The starting design is an 88-residue minibinder against bacterial ribulose-phosphate 3-epimerase.

Target sequence: MCADLSQLGKEIRRLEKGGCDLFHFDIMDGHFVPNLTFGPPVVASLRDKTNLPFDIHLMIENPENYLSQFIKAGGDIISLPVESCLHLNRAVSLIKDAGVKASVALSPATPLSSIEYILEDLDMVLLMTVNPGFVGQSFIPQVLPKIKRLREMLREKNLSLDIEVDGNINKRTAPAVISAGANILVGGTSSIFKSKRTGVEELRSQWELIPNTYHLTPKMSQEPRAKRLYRA

Starting binder sequence: SLSDAEIEAILLEMVDEMYEDMMEEIEELAEEYGLEEEDVEDAKEFVRNLRIVMRQGVRNGEFLNALEILLLIEQGRVRIIIDIFKSN

In silico complex, binder last:
């Protein structure tokens, strides 16, 4: 970890040139988790170093009290820890009313039932694959069925949210979480794998999945792999 | 009206095509950016493992899940993002 803010600005620019799409910030208060990182002033000081989105992961007590500060600092996505946010619906509304994307974060043991009635208001869900705020942890494979269940729940409700995972994501664990249904993977600065992008992703992303059939209705776009199911 | 066996065969072929495309992309990026041999092998190991677990999901009858993941990959919606304060 770099302690010099001028070095962080250079590192952000280097990572952006290397193809990074989004920056993830872990905000820890020493109370919700036994670690301290930084707050809104550090985020604000980095905002002008890049146009890429800032993904703010709050690991703090009473996160509702800090939303305006992180929004003003330039957060583009804010993930609320379900376990410390007593008034989750209100907090999500405040984030969305500010024009910022809303997300919730679940610790490994926290059940999906805790967010069942807020899913329709979210842009993303973060499922932690290690316990937040500790170092050197192993991937917790019991989160894999939780990822699968969340993707199923989204399909049942006809929702198109991103599923983010964070915690010991590497070449060995990334295939499992992707296969389970996660699509946003948080890696460290030494991570070398990137999401695959085809030349067609800018054209169309409106393919519908039909829950009871494998029939896809491509309106005007090209999806060669999906079209084989469609045409076969 | 495809049988489950026909759907399984199509999905397994789609996973293998994803694998071949990803392997080709790794070689292209390695040449373009002069990637270290160790980093190239790490990326290839990731892709090999992804193929294995996705094929297993298809063989377990998880057809809708497999199709949805393949579509997310095609749409460029599977992304790896950076925590600037972690070093892995």
């Amino acid at each position: 970890m770099c302690a010099d803010l001028s070095q962080l600005g250079k590192e952000i620019r280097r990572l952006e040139k290397g193809g990074c799409d989004l920056f993830h910030f872990d905000i820890m208060d020493g109370h919700f988790v036994p670690n301290l990182t930084f707050g809104p002033p550090v985020v604000a000081s980095l905002r002008d170093k890049t146009n890429l989105p800032f993904d703010i992961h709050l690991m703090i007590e009473n996160p509702e009290n800090y939303l305006s500060q992180f929004i003003k600092a330039g957060g583009d996505i804010i993930s609320l820890p379900v376990e410390s946010c007593l008034h989750l619906n209100r907090a999500v509304s405040l984030i969305k009313d500010a024009g910022v994307k809303a997300s919730v974060a679940l610790s490994p043991a926290t059940p999906l039932s805790s967010i069942e009635y807020i899913l329709e208001d979210l842009d993303m869900v973060l499922l932690m694959t290690v316990n937040p705020g500790f170092v050197g942890q192993s991937f917790i494979p019991q989160v894999l069925p939780k990822i699968k269940r969340l993707r199923e729940m989204l399909r049942e409700k006809n929702l198109s949210l991103d599923i983010e995972v964070d915690g010991n994501i590497n070449k060995r664990t990334a295939p499992a979480v992707i296969s389970a249904g996660a699509n946003i993977l948080v890696g460290g600065t030494s991570s070398i794998f990137k999401s695959k992008r085809t030349g067609v992703e800018e054209l169309r992303s409106q393919w519908e999945l039909i829950p009871n059939t494998y029939h896809l209705t491509p309106k005007m776009s090209q999806e060669p792999r999906a079209k084989r199911l469609y045409r076969a | 009206s495809l049988s489950d066996a026909e759907i399984e065969a199509i999905l397994l072929e789609m996973v293998d095509e994803m694998y071949e495309d990803m392997m080709e992309e790794i070689e292209e990026l390695a040449e373009e950016y002069g990637l270290e041999e160790e980093d190239v092998e790490d990326a290839k190991e990731f892709v090999r493992n992804l193929r294995i677990v996705m094929r297993q999901g298809v063989r377990n009858g998880e057809f809708l899940n497999a199709l949805e993941i393949l579509l997310l990959i095609e749409q460029g919606r599977v992304r790896i993002i950076i925590d600037i304060f972690k070093s892995n």

The binder has three helices followed by a strand and a short tail. Helix 1 lies against target A226 and L229, while helices 2 and 3 cover the target helix bearing P175, I178 and S179. The strand pairs with the target's backbone around H24 and L185, and the tail reaches hydrophobic target residues including F25 and F38. All complexes described here are computer models, and all binding outcomes are predictions drawn from them rather than measurements. Mutations always refer to the binder, and each variant is compared with the parent sequence, the best design up to that point.

## Variant 1: F63E

The binder with F63E is predicted to be a much weaker hit than the parent sequence. F63, in helix 3, has no persistent target contact, yet the variant cannot be placed reliably on the target. The contacts do not explain this; the aromatic ring may support the binder's own fold.

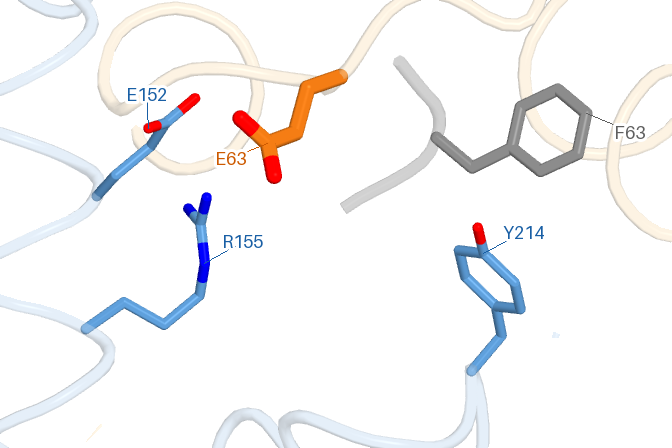
F63E laid onto the parent's pose near target E152, R155 and Y214, with the old side chain gray, the new one orange and target residues blue. The close-ups each come from a single predicted structure, whose polar contacts are dashed; the text follows the consensus of the predictions, so the two can differ.

## Variant 2: M18H

With M18H, the variant is predicted to match the parent sequence. Neither methionine nor histidine at this helix 1 position engages the target consistently, which fits the lack of effect. M18 is retained.

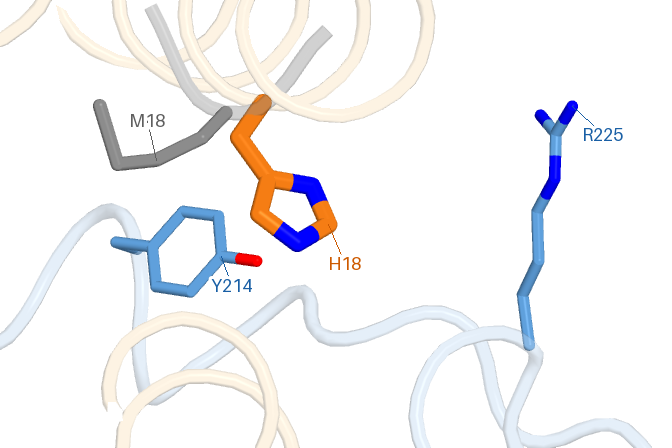
M18H with target Y214 and R225.

## Variant 3: I10E

I10E is expected to improve binding. In helix 1, I10 rests against target L229. Glutamate preserves that contact and also lies along target R225, forming a salt bridge. The gain probably arises because its methylene groups can serve the leucine while its carboxylate pairs with the arginine. I10E is carried forward.

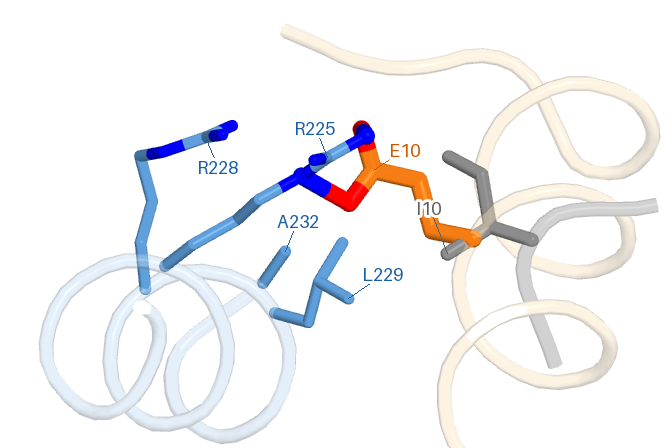
I10E with target R225, R228, L229 and A232.

## Variant 4: M14Q, M18F, E68I

For predicted binding, M14Q, M18F and E68I together are strongly detrimental, and no dependable binding mode emerges. In helix 1 of the parent, M14 touches target A226 and M18 has no regular partner. E68, in helix 3, lies against target R151, forms a salt bridge with R155 and hydrogen-bonds to Y230. Isoleucine can make neither polar interaction, a plausible cost, although the mutations are not separated. All are discarded.

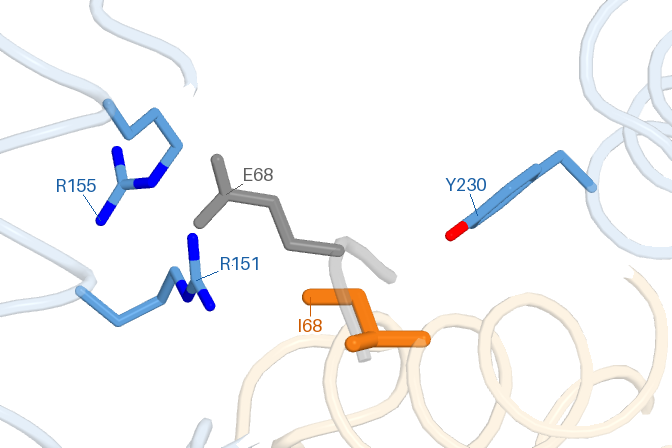
E68I with target R151, R155 and Y230.

## Variant 5: L64D, I81A, K86I

With L64D, I81A and K86I, the modeled association improves. D64, in helix 3, stays against target R155, whose charge should suit aspartate, though no salt bridge appears. In the strand, A81 loses target I184 but keeps L22, V186 and the backbone hydrogen bonds to L185 and G187. In the tail, position 86 exchanges a salt bridge with target D166 for nonpolar contact with F38 and F193.

The binder also shifts: its E68 gains a salt bridge with target R151 and its L71 reaches target Y230, while its E10 no longer lies along R225. No single mutation can be credited, and all three enter the parent sequence.

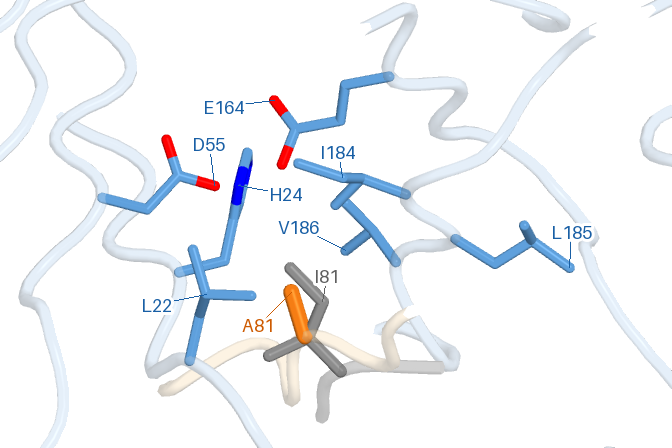
I81A with target L22, H24, I184, L185 and V186.

## Variant 6: E10R, D64S, A81M

The binder with E10R, D64S and A81M is a much weaker predicted hit, and it adopts a different pose. R10 loses target L229 and brings positive charge to an arginine-rich stretch of the target. S64 still touches target R155. M81 keeps the strand pairing and adds target E164 and I184, so a larger side chain making extra contacts does not guarantee a better design. Repulsion at position 10 or crowding at 81 could contribute. The parent is kept.

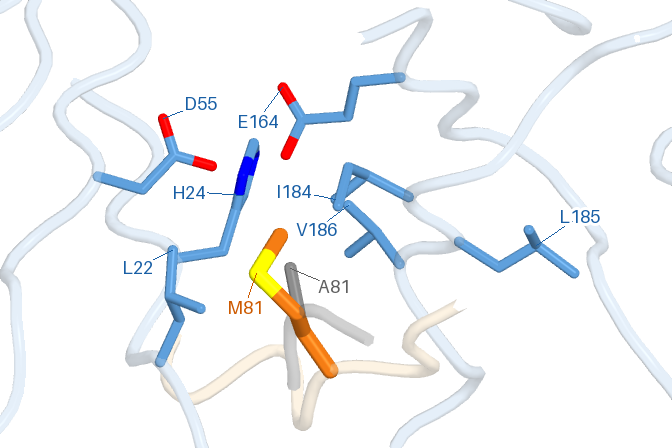
A81M with target L22, E164, I184 and V186.

## Variant 7: S87F

If S87F is introduced, the parent sequence is predicted to be matched. The tail serine hydrogen-bonds to target S191, whereas phenylalanine finds no lasting partner. Nearby, binder I84 gains target L8 and binder F85 loses target S190. The hydrogen bond appears dispensable, but the mutation offers no advantage and is not adopted.

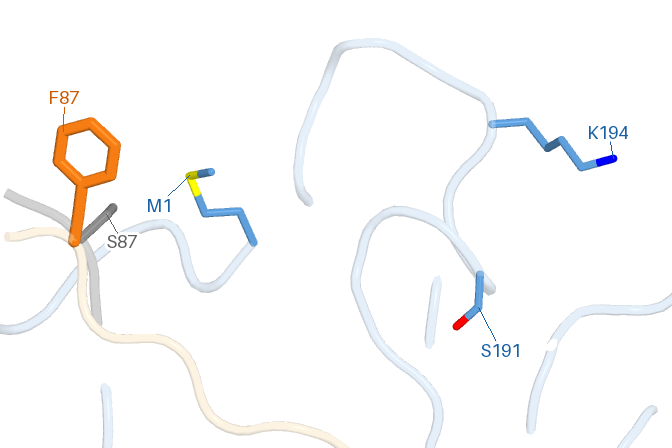
S87F with target M1, S191 and K194.

## Variant 8: D21A, E45D, N65Y

D21A, E45D and N65Y together are expected to weaken binding. In helix 1, A21 keeps target P218 but cannot reproduce the aspartate's hydrogen bond to the K219 backbone. In helix 2, the shorter D45 only grazes target K171, with which E45 forms a salt bridge. In helix 3, Y65 moves its hydrogen bond from the backbone of target S179 to that of K148, and binder E68 loses its salt bridge with target R151. These polar losses may outweigh new contacts elsewhere, such as binder M14 with target Q222. The set is dropped.

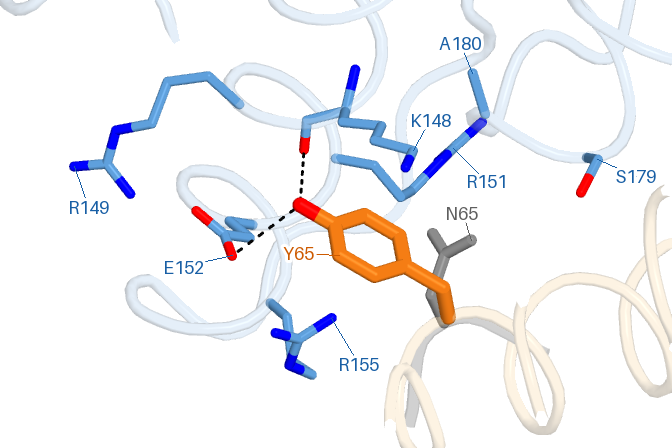
N65Y with target K148, R151, R155 and S179.

## Variant 9: L72M

For binding to the target, L72M is predicted to be neutral. L72, in helix 3, only brushes target R151 and N183, and the flexible methionine settles against both. Closer nonpolar contact with these polar residues seems to add little, and binder F85 loses target S190. L72 stays.

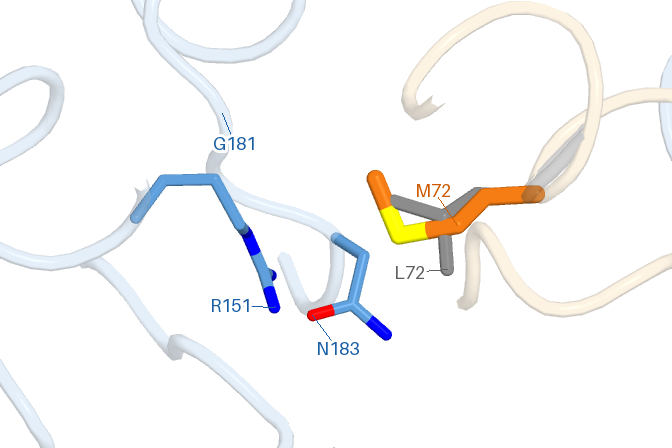
L72M with target R151, G181 and N183.

## Variant 10: V53L, I80K, I82L

With V53L, I80K and I82L, the predicted association deteriorates sharply, leaving no reliable pose. In the parent, V53 of helix 2 touches target S179. I80 and I82 pair with the target backbone at D21, L22 and H24, while their side chains meet hydrophobic target residues: W207 and I210 for I80, and L15, C20, F23 and W207 for I82. Lysine would put a charge in this environment, and both strand mutations remove β-branching, which favors extended backbones. Either could matter, as could the bulkier L53. None is kept.

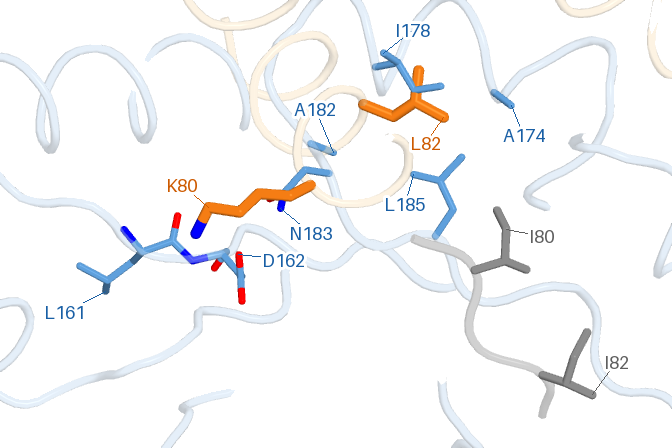
I80K and I82L laid onto the parent's pose, with target D162, I178, N183 and L185.

## Variant 11: R77L

The binder with R77L is predicted to be a far weaker hit, with no well-defined placement. R77, in the loop preceding the strand, forms a salt bridge with target D162 and hydrogen-bonds to S160 and, through its backbone, to N183. Leucine offers neither charge nor side-chain hydrogen bonds. As this is the only mutation, the arginine appears important, probably anchoring the start of the strand. It is retained.

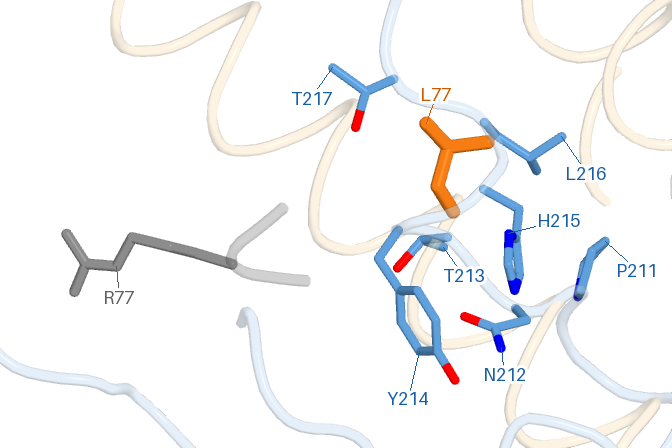
R77L laid onto the parent's pose, with target residues P211 to T217.

## Variant 12: D39N, I80N, N88F

If D39N, I80N and N88F are introduced, the parent sequence is predicted to remain much the better binder. The variant has no credible pose. D39, in helix 2, pairs with target R204 but sits near the like-charged E208, so neutralizing it would remove both an attraction and a repulsion. The terminal N88 scarcely reaches target M1. A polar replacement for I80 beside target W207 and I210 is a likely liability, though it is not tested alone. The parent is unchanged.

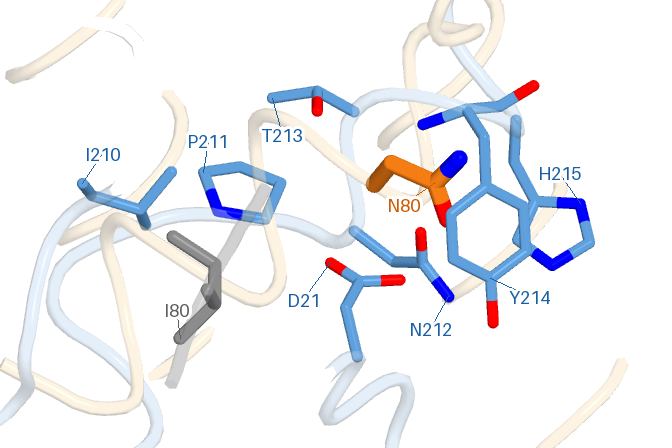
I80N laid onto the parent's pose, with target D21, I210, P211 and Y214.

## Variant 13: D21E, I69V, N88R

D21E, I69V and N88R together are expected to improve binding. The longer E21 keeps target P218 and the hydrogen bond to the K219 backbone, and now also lies against K219. V69, in helix 3, retains target I178 and S179 but loses G181, and R88 has no stable partner. Elsewhere, binder M14 gains target Q222 and binder E74 hydrogen-bonds to target S221. A closer fit along this target segment may underlie the gain, but the individual contributions are unknown. All three are carried forward.

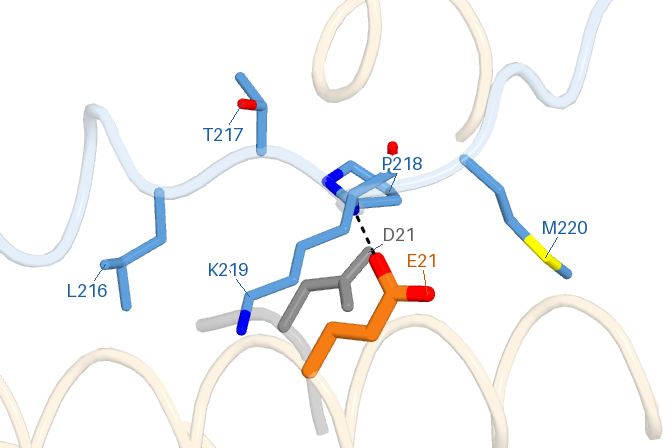
D21E with target P218, K219 and M220.

## Variant 14: R77A, I80A, I86L

For predicted binding, the combination of R77A, I80A and I86L is highly detrimental, and the model settles on no trustworthy pose. A77 cannot form the salt bridge with target D162, and A80 removes most of a side chain that meets target W207, P211 and Y214. I86L reshapes the residue touching target L8 and F38. Given the result for R77L, losing the arginine may suffice, so the other mutations cannot be judged separately. The set is discarded.

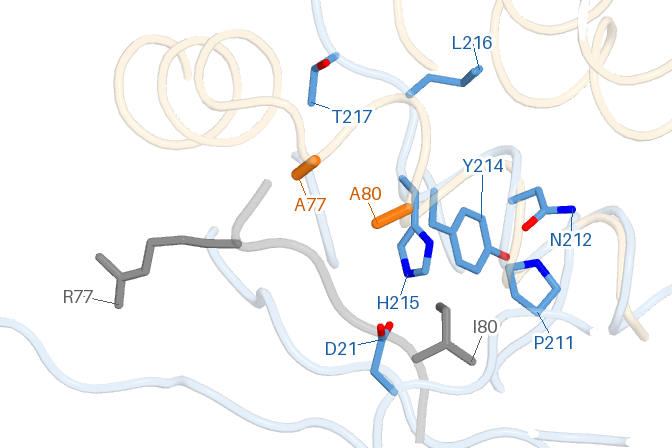
I80A and R77A laid onto the parent's pose, with target D21, P211 and Y214.

## Variant 15: E36K, D83T, F85T

With E36K, D83T and F85T, the modeled association seems to hold. Loop position 36 stays free of regular target contact. T83 removes a negative charge near target D26 and D166, touches H24, and moves its backbone pairing from G187 to G188 and S190. T85 leaves target T37, touches S191 and pairs with the backbone of S190 and I192. However, binder I80 loses target W207, and binder L35 and A43 lose target L209. Gains and losses may cancel, and the parent is kept.

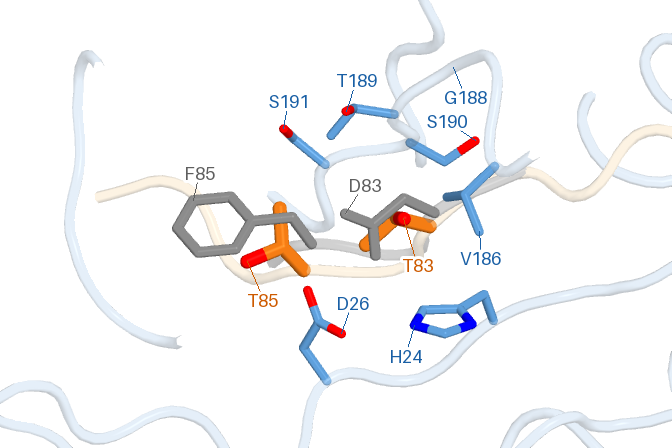
D83T and F85T with target H24, D26, G188, S190 and S191.

## Variant 16: N49F

The binder with N49F is a much weaker predicted hit. N49, in helix 2, rests against target P175, whereas F49 has no consistent target contact. The pose shifts: binder E21 and E24 lose their polar interactions with target K219, and binder L67 loses target L229. The ring may be too bulky for the original arrangement. N49 is retained.

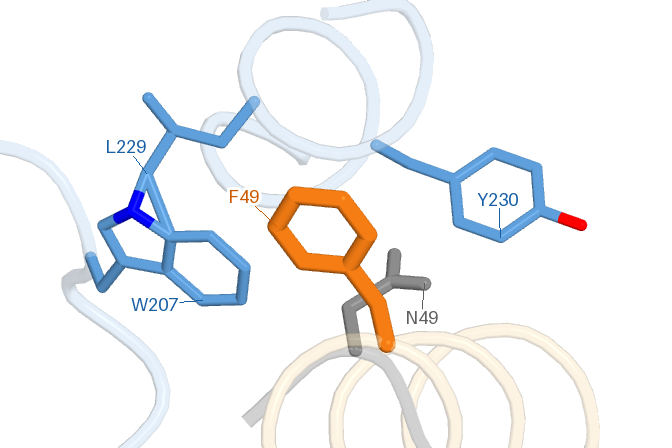
N49F, with the parent binder laid onto the new pose, and target W207, L229 and Y230.

## Final design

The best design is variant 13, which carries I10E, D21E, L64D, I69V, I81A, K86I and N88R. It is predicted to bind far better than the starting design, and its interface is modeled with confidence.

Final binder sequence: SLSDAEIEAELLEMVDEMYEEMMEEIEELAEEYGLEEEDVEDAKEFVRNLRIVMRQGVRNGEFDNALEVLLLIEQGRVRIAIDIFISR

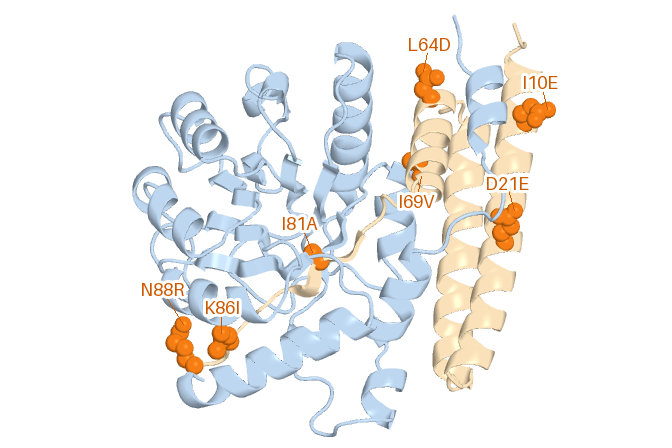
The final complex, with the target pale blue, the binder pale orange and side chains that differ from the start as orange spheres.

The predictions favor a binder strand that pairs with the target's backbone through positions 79 to 84, preceded by an arginine at 77 facing target D162. Isoleucines at binder 80, 82 and 84 suit the hydrophobic surface that includes target F23, F25 and W207, while alanine suffices at 81 and isoleucine at 86 meets target L8 and F38. The evidence for these strand and tail preferences comes from contacts and combined mutations.

On the helices, the models favor nonpolar residues at binder 46, 50, 53 and 69 over target P175, I178 and S179, with the compact N49 beside them. They also favor acidic residues facing the target's basic ones: binder E10 at R225 and R228, E21 at K219, and E68 at R151 and R155.

The clearest changes to avoid are leucine in place of R77, a bulky aromatic at 49, and an acidic replacement for F63, even though that residue makes no steady target contact. Charged, polar or small residues at 80 are also suspect, although each was tested only alongside other mutations.